Minibinder mutants against flagellar assembly factor FliW

Target, FliW from Micrococcales: MSVAVALDGARTDVRDLPETLTFVERMPGMADLTRFRLAAIDEAGFVFTLRSEDEAGVRLFAASPHAYFPTYEPAVPAEVREALGASPDAALVMLAIVNPGREEDPTTVNLLAPLVIDPTTGAAVQMVLDGDEWPLRAPLG

Starting minibinder: NPDGIPYIEMKMKEFTIEFKGLTIIVEYVVMTDDNGVKIIFNTARLEDGEPYDFDAVIKAFFKAIQ

Predicted structure:
């Protein structure tokens, strides 16, 4: 089974991911949680849940960052590609963690630390970008 | 708008219920996108933050409001 991820608002570029993502390194702050079930929560393939298969009750929200921020194309260093076991020119897919807003707070997206995924294997890693070009809490909506 | 940025708004909300003698906090998300509004139930937990049986609580909640 696969989960479709739209990379643009017009859905001209859609990629398929495996339903299970396996993080090659735990995400920061997520001790021992490396396996997540990916599921779309919208009809168009822009927004998703990640449900931990390691610990019940741990669920995250994610979105296709390029669809919401069309200029978002951070470089993926060779070290990250090697950690995933991906070839130097593999067509990797990115997701970004979404923080739903409470009360009057806006919905935000973590563009500083995207998830980088090999769509062939489901191997994933959270990559923390250098510099200050992309914010930790980008407003969404 | 084929070249437009898709619309999405997600608001996290919670409510508290009494269930089997426990105070349970249920978190849910109201998601609004180009196709409408959805409610996505997220987690159930005790007041101290410990996870609780989400499916049991949600089934009981929907039975009670009918």
């Amino acid at each position: 089974m696969s989960v479709a991820v739209a990379l643009d608002g017009a859905r001209t570029d859609v990629r398929d991911l495996p339903e299970t993502l396996t993080f090659v390194e735990r995400m920061p702050g997520m001790a021992d949680l490396t396996r997540f079930r990916l599921a779309a929560i919208d009809e168009a393939g822009f927004v998703f849940t990640l449900r931990s298969e390691d610990e019940a009750g741990v669920r995250l929200f994610a979105a296709s960052p390029h669809a919401y921020f069309p200029t978002y194309e951070p470089a993926v260093p060779a070290e990250v590609r090697e950690a995933l076991g991906a070839s130097p020119d593999a067509a990797l897919v990115m997701l970004a963690i979404v923080n739903p807003g409470r009360e009057e707070d806006p919905t935000t997206v973590n563009l500083l630390a995207p998830l980088v995924i090999d769509p062939t294997t489901g191997a994933a890693v959270q990559m923390v970008l250098d510099g200050d070009e992309w914010p930790l809490r980008a407003p969404l909506g | 708008n084929p070249d437009g940025i898709p619309y999405i708004e997600m608001k996290m909300k919670e409510f508290t219920i009494e269930f089997k003698g426990l105070t349970i906090i249920v978190e849910y998300v109201v998601m609004t996108d180009d196709n409408g509004v959805k409610i996505i139930f997220n987690t159930a937990r005790l007041e101290d933050g410990e996870p609780y049986d989400f499916d049991a609580v949600i089934k009981a909640f929907f039975k009670a409001i009918q």

Every structure and outcome here is a computed prediction, with no experimental confirmation.

1. Q: Should P2M+I8Y+K38R go into the starting binder, the first reference? A: No; it is predicted to undermine binding severely. In the reference, binder I8 nestles against target V47, Y68 and L140, binder K38 bonds to target I41 and E43, and binder P2 has no lasting contact. The mutant cannot be placed reliably. Tyrosine may crowd the hydrophobic patch, but its effect is not isolated.

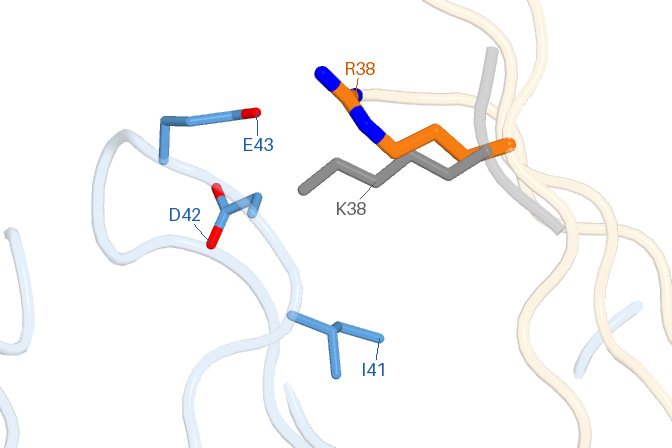
K38R overlaid on the reference pose, with the old side chain gray, the new one orange and target I41, D42 and E43 blue. Each close-up shows one of several predicted models, with close polar atoms joined by dashes; the text follows the consensus of the predictions, so the two can differ.

2. Q: Up, down or flat: how does M10T+M12N affect binding? A: Far down, in the prediction. Binder M10 covers target V47, F61 and P100, binder M12 lies against target P100 and R102, and both form backbone hydrogen bonds with target G101. No dependable binding mode emerges, perhaps because shorter, polar side chains leave this largely nonpolar surface uncovered.

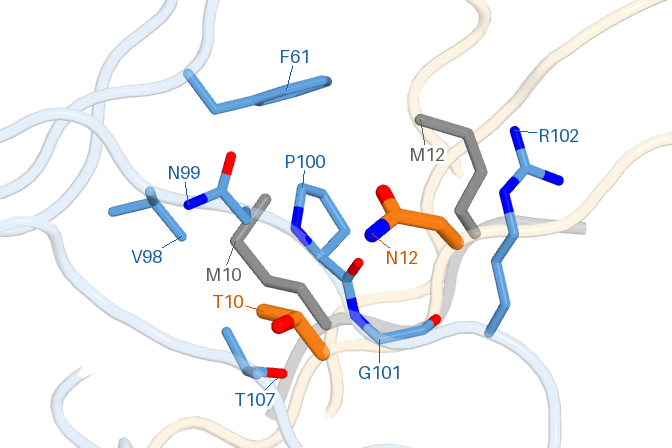
M10T+M12N overlaid on the reference pose, near target F61, P100, G101 and R102.

3. Q: What is your best estimate: does P6V+D33N+K38R strengthen, weaken or preserve binding? A: It weakens it greatly, by this prediction. Binder P6 normally fits against target G9, F46, A67 and Y68. Disturbing that fit, or the bonds of binder K38, may outweigh removing a negative charge near target D42 and E43, though the mutant's placement is uncertain.

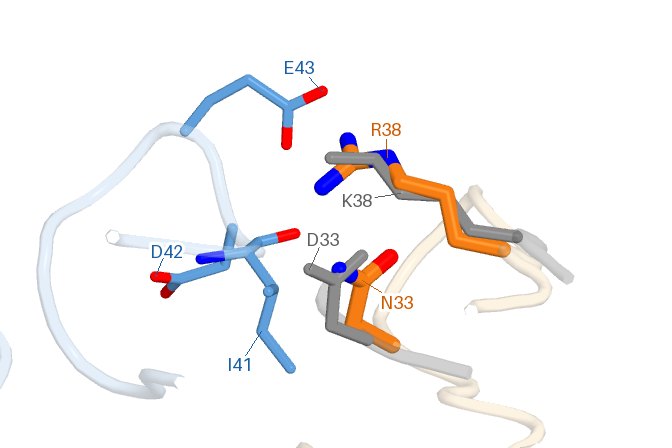
D33N+K38R superimposed on the reference pose, beside target I41, D42 and E43.

4. Q: Does I8V+K11I+E14H improve binding? A: No, predicted binding is much worse. Valine offers less surface to target V47, Y68 and L140, and histidine cannot replace binder E14's salt bridge to target R102. Binder K11 only grazes the target in the reference. Without a trustworthy mutant structure, the cause stays open.

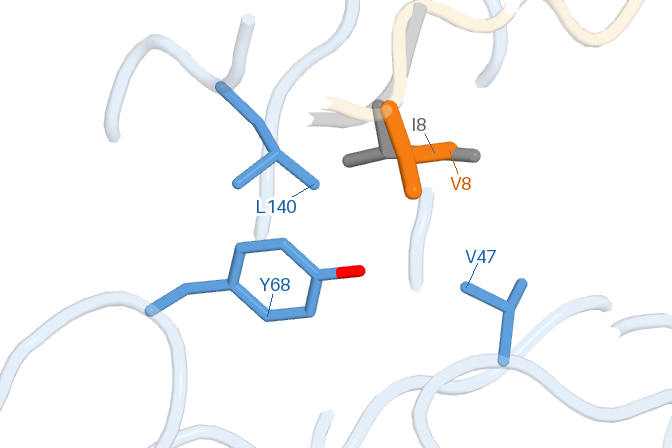
I8V overlaid on the reference pose, among target V47, Y68 and L140.

5. Q: Is I5M+M10Y+K38E an upgrade? A: No, a large predicted downgrade. Binder I5 normally leans on target Y68 and P70, and binder M10 occupies the central hydrophobic surface. K38E puts an acid where lysine pairs with target E43, inviting repulsion. Any of these changes could explain why the mutant finds no convincing position.

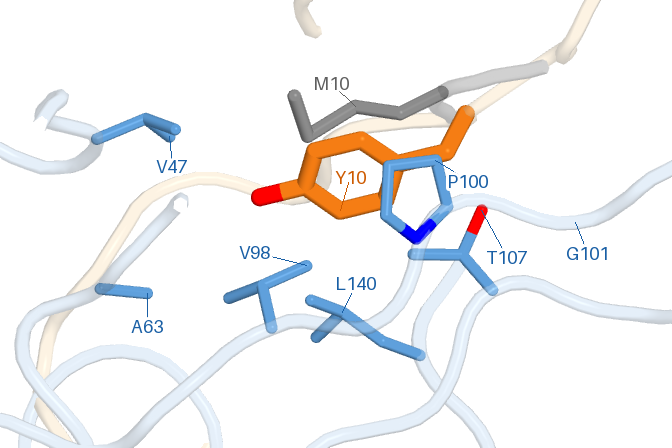
M10Y superimposed on the reference pose, near target V47, V98, P100 and T107.

6. Q: What does M10Y alone do to the strength of the complex? A: It weakens it sharply, as modelled. This mutation suffices to leave the binding mode unresolved. Flexible methionine fits among target V47, F61 and P100, where a rigid ring with a polar hydroxyl probably cannot.

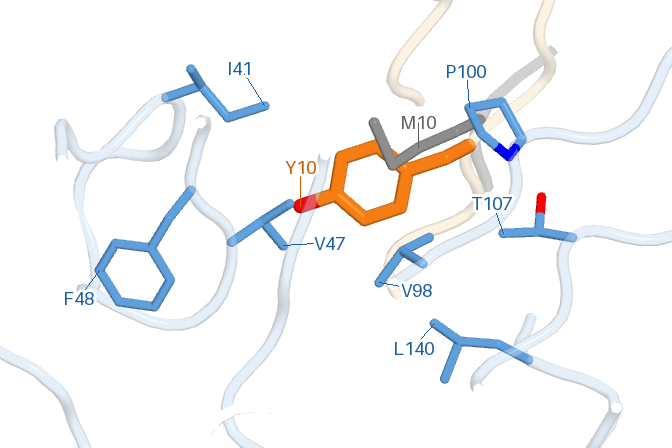
M10Y overlaid on the reference pose, near target I41, V47, V98 and P100.

7. Q: Should D33S go into the affinity-maturation round? A: Optional; predicted binding is about the same. Serine removes the binder's negative charge beside target D42 and E43 but makes no lasting contact, and binder K38 loses its salt bridge to target E43. The effects may cancel. The reference is unchanged.

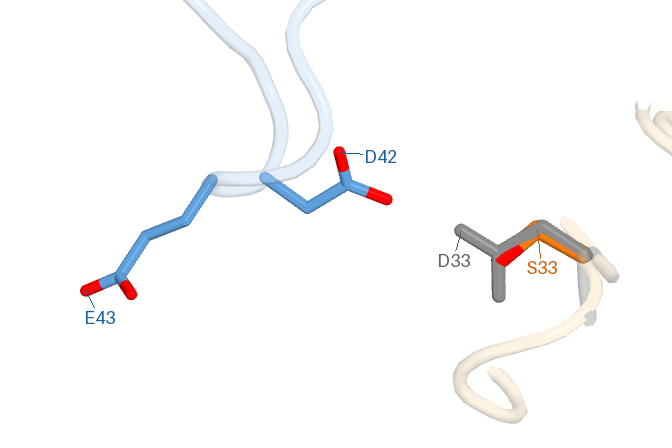
D33S beside target D42 and E43.

8. Q: Up, down or flat: how does I8L affect binding? A: Up, in the prediction. Leucine meets the same target residues as isoleucine, V47, Y68 and L140, so its different branching may simply fit better. Binder M31 gains contact with target V47, while binder N42 leaves target F61. Target E43 loses both its salt bridge with binder K38 and its unfavorable closeness to binder D33. This mutant becomes the reference.

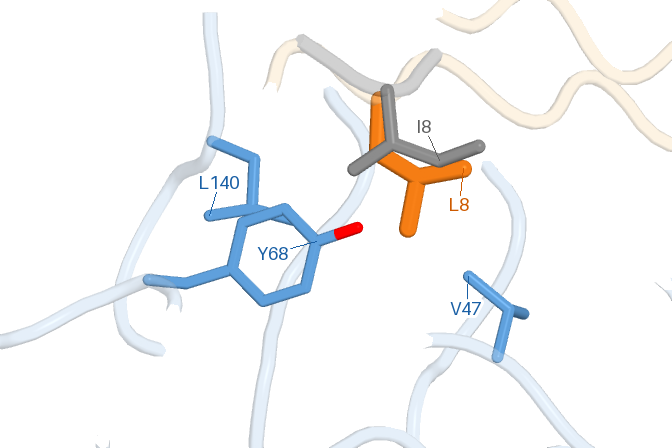
I8L among target V47, Y68 and L140.

9. Q: By your best estimate, does M10K+K11Y+N35K strengthen, weaken or preserve binding? A: It weakens it greatly, as computed. Lysine at binder position 10 would bury a charge against target V47, F61, V98 and P100, a likely penalty. Binder K11's hydrogen bonds to the target backbone at E103 and D105 are also at risk, as is binder N35's contact with target E43. The new contacts cannot be trusted.

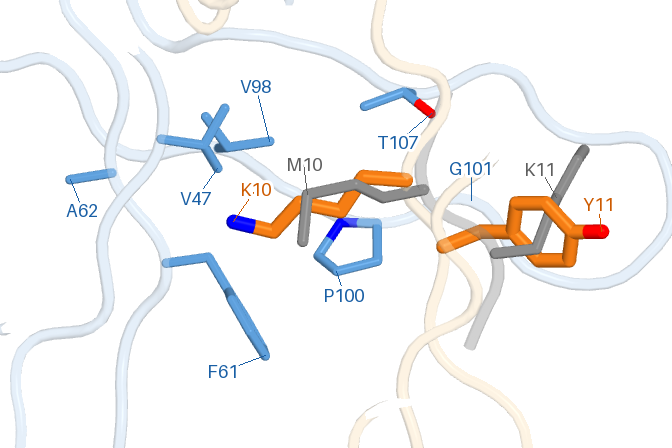
M10K+K11Y overlaid on the reference pose, near target V47, F61, P100 and G101.

10. Q: Does D33T+F41P improve binding? A: Yes, in the prediction. Threonine just brushes target D42, replacing an aspartate that probably repels it. Proline makes no lasting contact, whereas binder F41 has a backbone hydrogen bond to target R59. Charge relief may help, but D33S is neutral on the starting design, so the contacts do not fully explain the gain. Both mutations enter the reference.

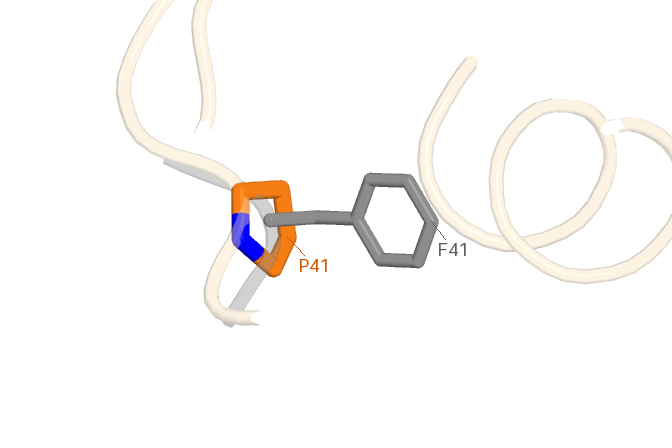
F41P, with no target residue near enough to show.

11. Q: Is D48S+I58V an upgrade? A: No, more of a predicted sidegrade. These binder positions, in a loop and the helix respectively, make no steady contact with the target before or after, which probably explains their tolerance. Neither mutation is kept.

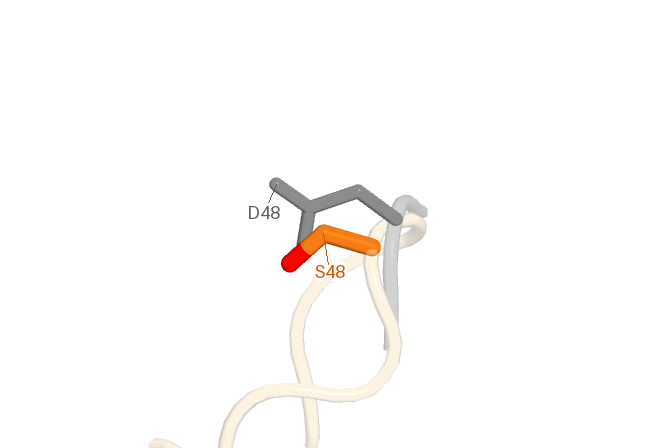
D48S, with no target residue within drawing range.

12. Q: What does P6F+K11W+N35K do to the strength of the complex? A: It is predicted to weaken it severely. Large aromatics replace binder P6, which rests against target F46 and Y68, and binder K11, which bonds to the target backbone at E103 and D105. Binder N35 only skims target E43. Crowding and lost hydrogen bonds are plausible, but the mutant has no reliable placement.

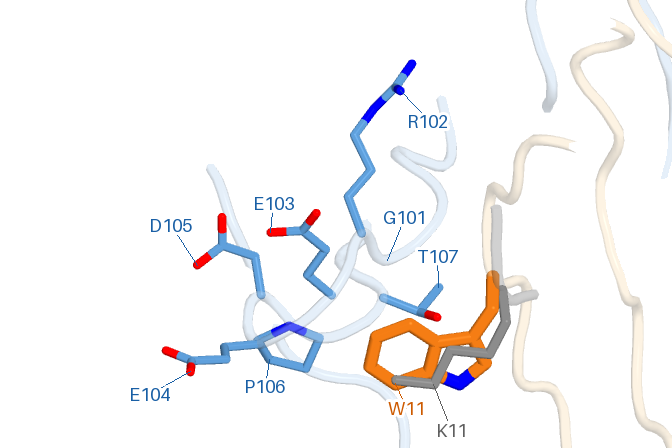
K11W beside the target stretch from G101 to T107.

13. Q: Should E9T+K11N+K38H go into the affinity-maturation round? A: No; it is predicted to undermine binding badly. Binder N11 loses lysine's hydrogen bonds to target E103 and D105, and binder H38 touches target I41 without bonding to its backbone. Binder position 9 grazes target T107 either way. Binder M31 shifts from target D42 to F61, and binder T33 and N35 gain hydrogen bonds to target D42, apparently too little to replace the lysines.

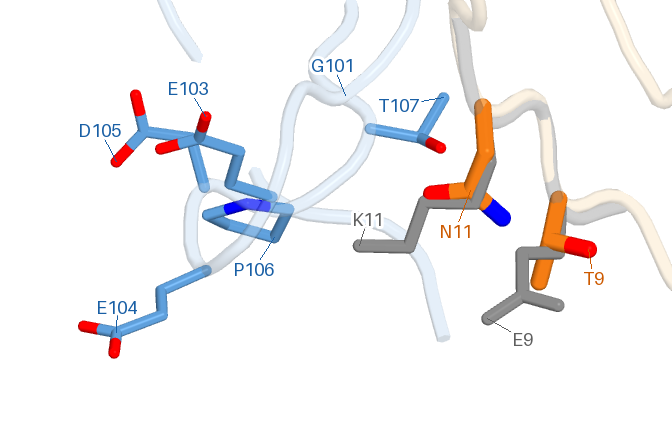
E9T+K11N near target G101, E103, D105 and T107.

14. Q: Up, down or flat: how does I5F+P6R+L8Y affect binding? A: Far down, as computed. In the reference, all three binder residues gather around target Y68. Two aromatic rings and a long, charged side chain may overfill this patch, although the mutant's arrangement is too uncertain to tell.

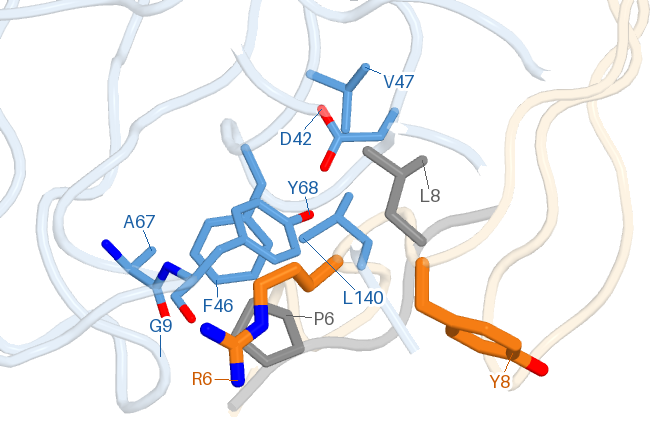
P6R+L8Y superimposed on the reference pose, near target F46, V47, Y68 and L140.

15. Q: Would you estimate that G4R+P6L+T33D strengthens, weakens or preserves binding? A: It weakens it, by this prediction. Binder L6 keeps proline's target partners, but binder I5 loses target Y68 and P70, and binder R4 finds no steady partner. Binder D33 returns a like charge beside target D42, which binder M31 no longer touches. New contacts from binder Y7 to target G141 and binder M10 to target V47 seem not to compensate.

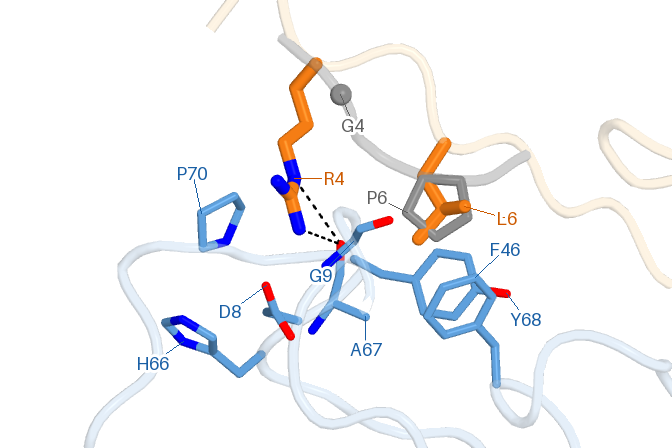
G4R+P6L near target G9, F46, A67, Y68 and P70.

16. Q: Does M12W+F15K+F54V improve binding? A: Yes, as modelled. Binder W12 keeps methionine's contacts with target P100, G101 and R102 and also reaches target F61. Binder position 15 stays off the interface, and position 54 loses a glancing touch on target R59. The broad ring is a plausible contributor, though it is not tested alone. All three mutations join the reference.

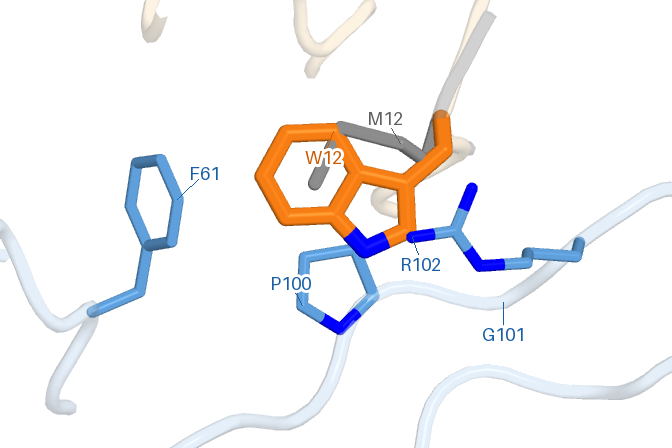
M12W beside target F61, P100, G101 and R102.

17. Q: Is W12Y an upgrade? A: No, a sidegrade in the prediction. Tyrosine still lies against target P100 and R102 and keeps the backbone bond to target G101, but loses target F61. That contact therefore seems dispensable when an aromatic ring covers the rest. The reference keeps tryptophan.

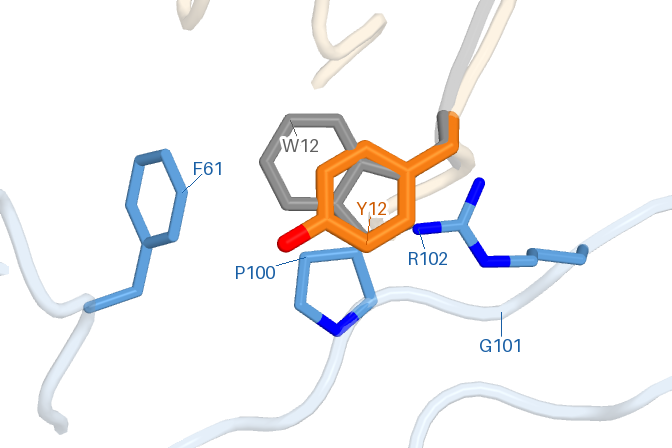
W12Y beside target F61, P100, G101 and R102.

The best design overall carries I8L+M12W+F15K+D33T+F41P+F54V. It ranks far above the start, with a confidently predicted interface.

Final minibinder: NPDGIPYLEMKWKEKTIEFKGLTIIVEYVVMTTDNGVKIIPNTARLEDGEPYDVDAVIKAFFKAIQ

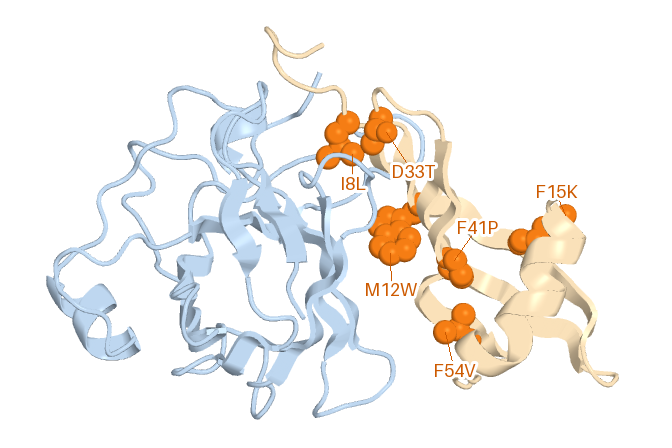
The whole final complex, with the target pale blue, the binder pale orange and side chains that differ from the start as orange spheres.

The predictions favor a binder whose first loop and strand lay well-fitted nonpolar side chains across FliW. Binder I5, P6 and L8 surround target Y68, with leucine preferred to isoleucine at position 8. Binder M10 fits among target V47, F61 and P100, and either tryptophan or tyrosine suits binder position 12. Positions 10 and 12 both pair with the target backbone at G101. Binder V29, M31 and I40 extend the hydrophobic cover over target I41, V47 and F61.

Around the edge, the predictions favor lysines at binder positions 11 and 38, long enough to reach the target backbone. The best design also has binder E27 paired with target R102, and an uncharged residue at position 33 beside target D42. The clearest thing to avoid is tyrosine at binder position 10. Short polar or charged residues there, bulky replacements at 5, 6 and 8, and loss of either lysine also look unfavorable, though that evidence comes only from combined mutations.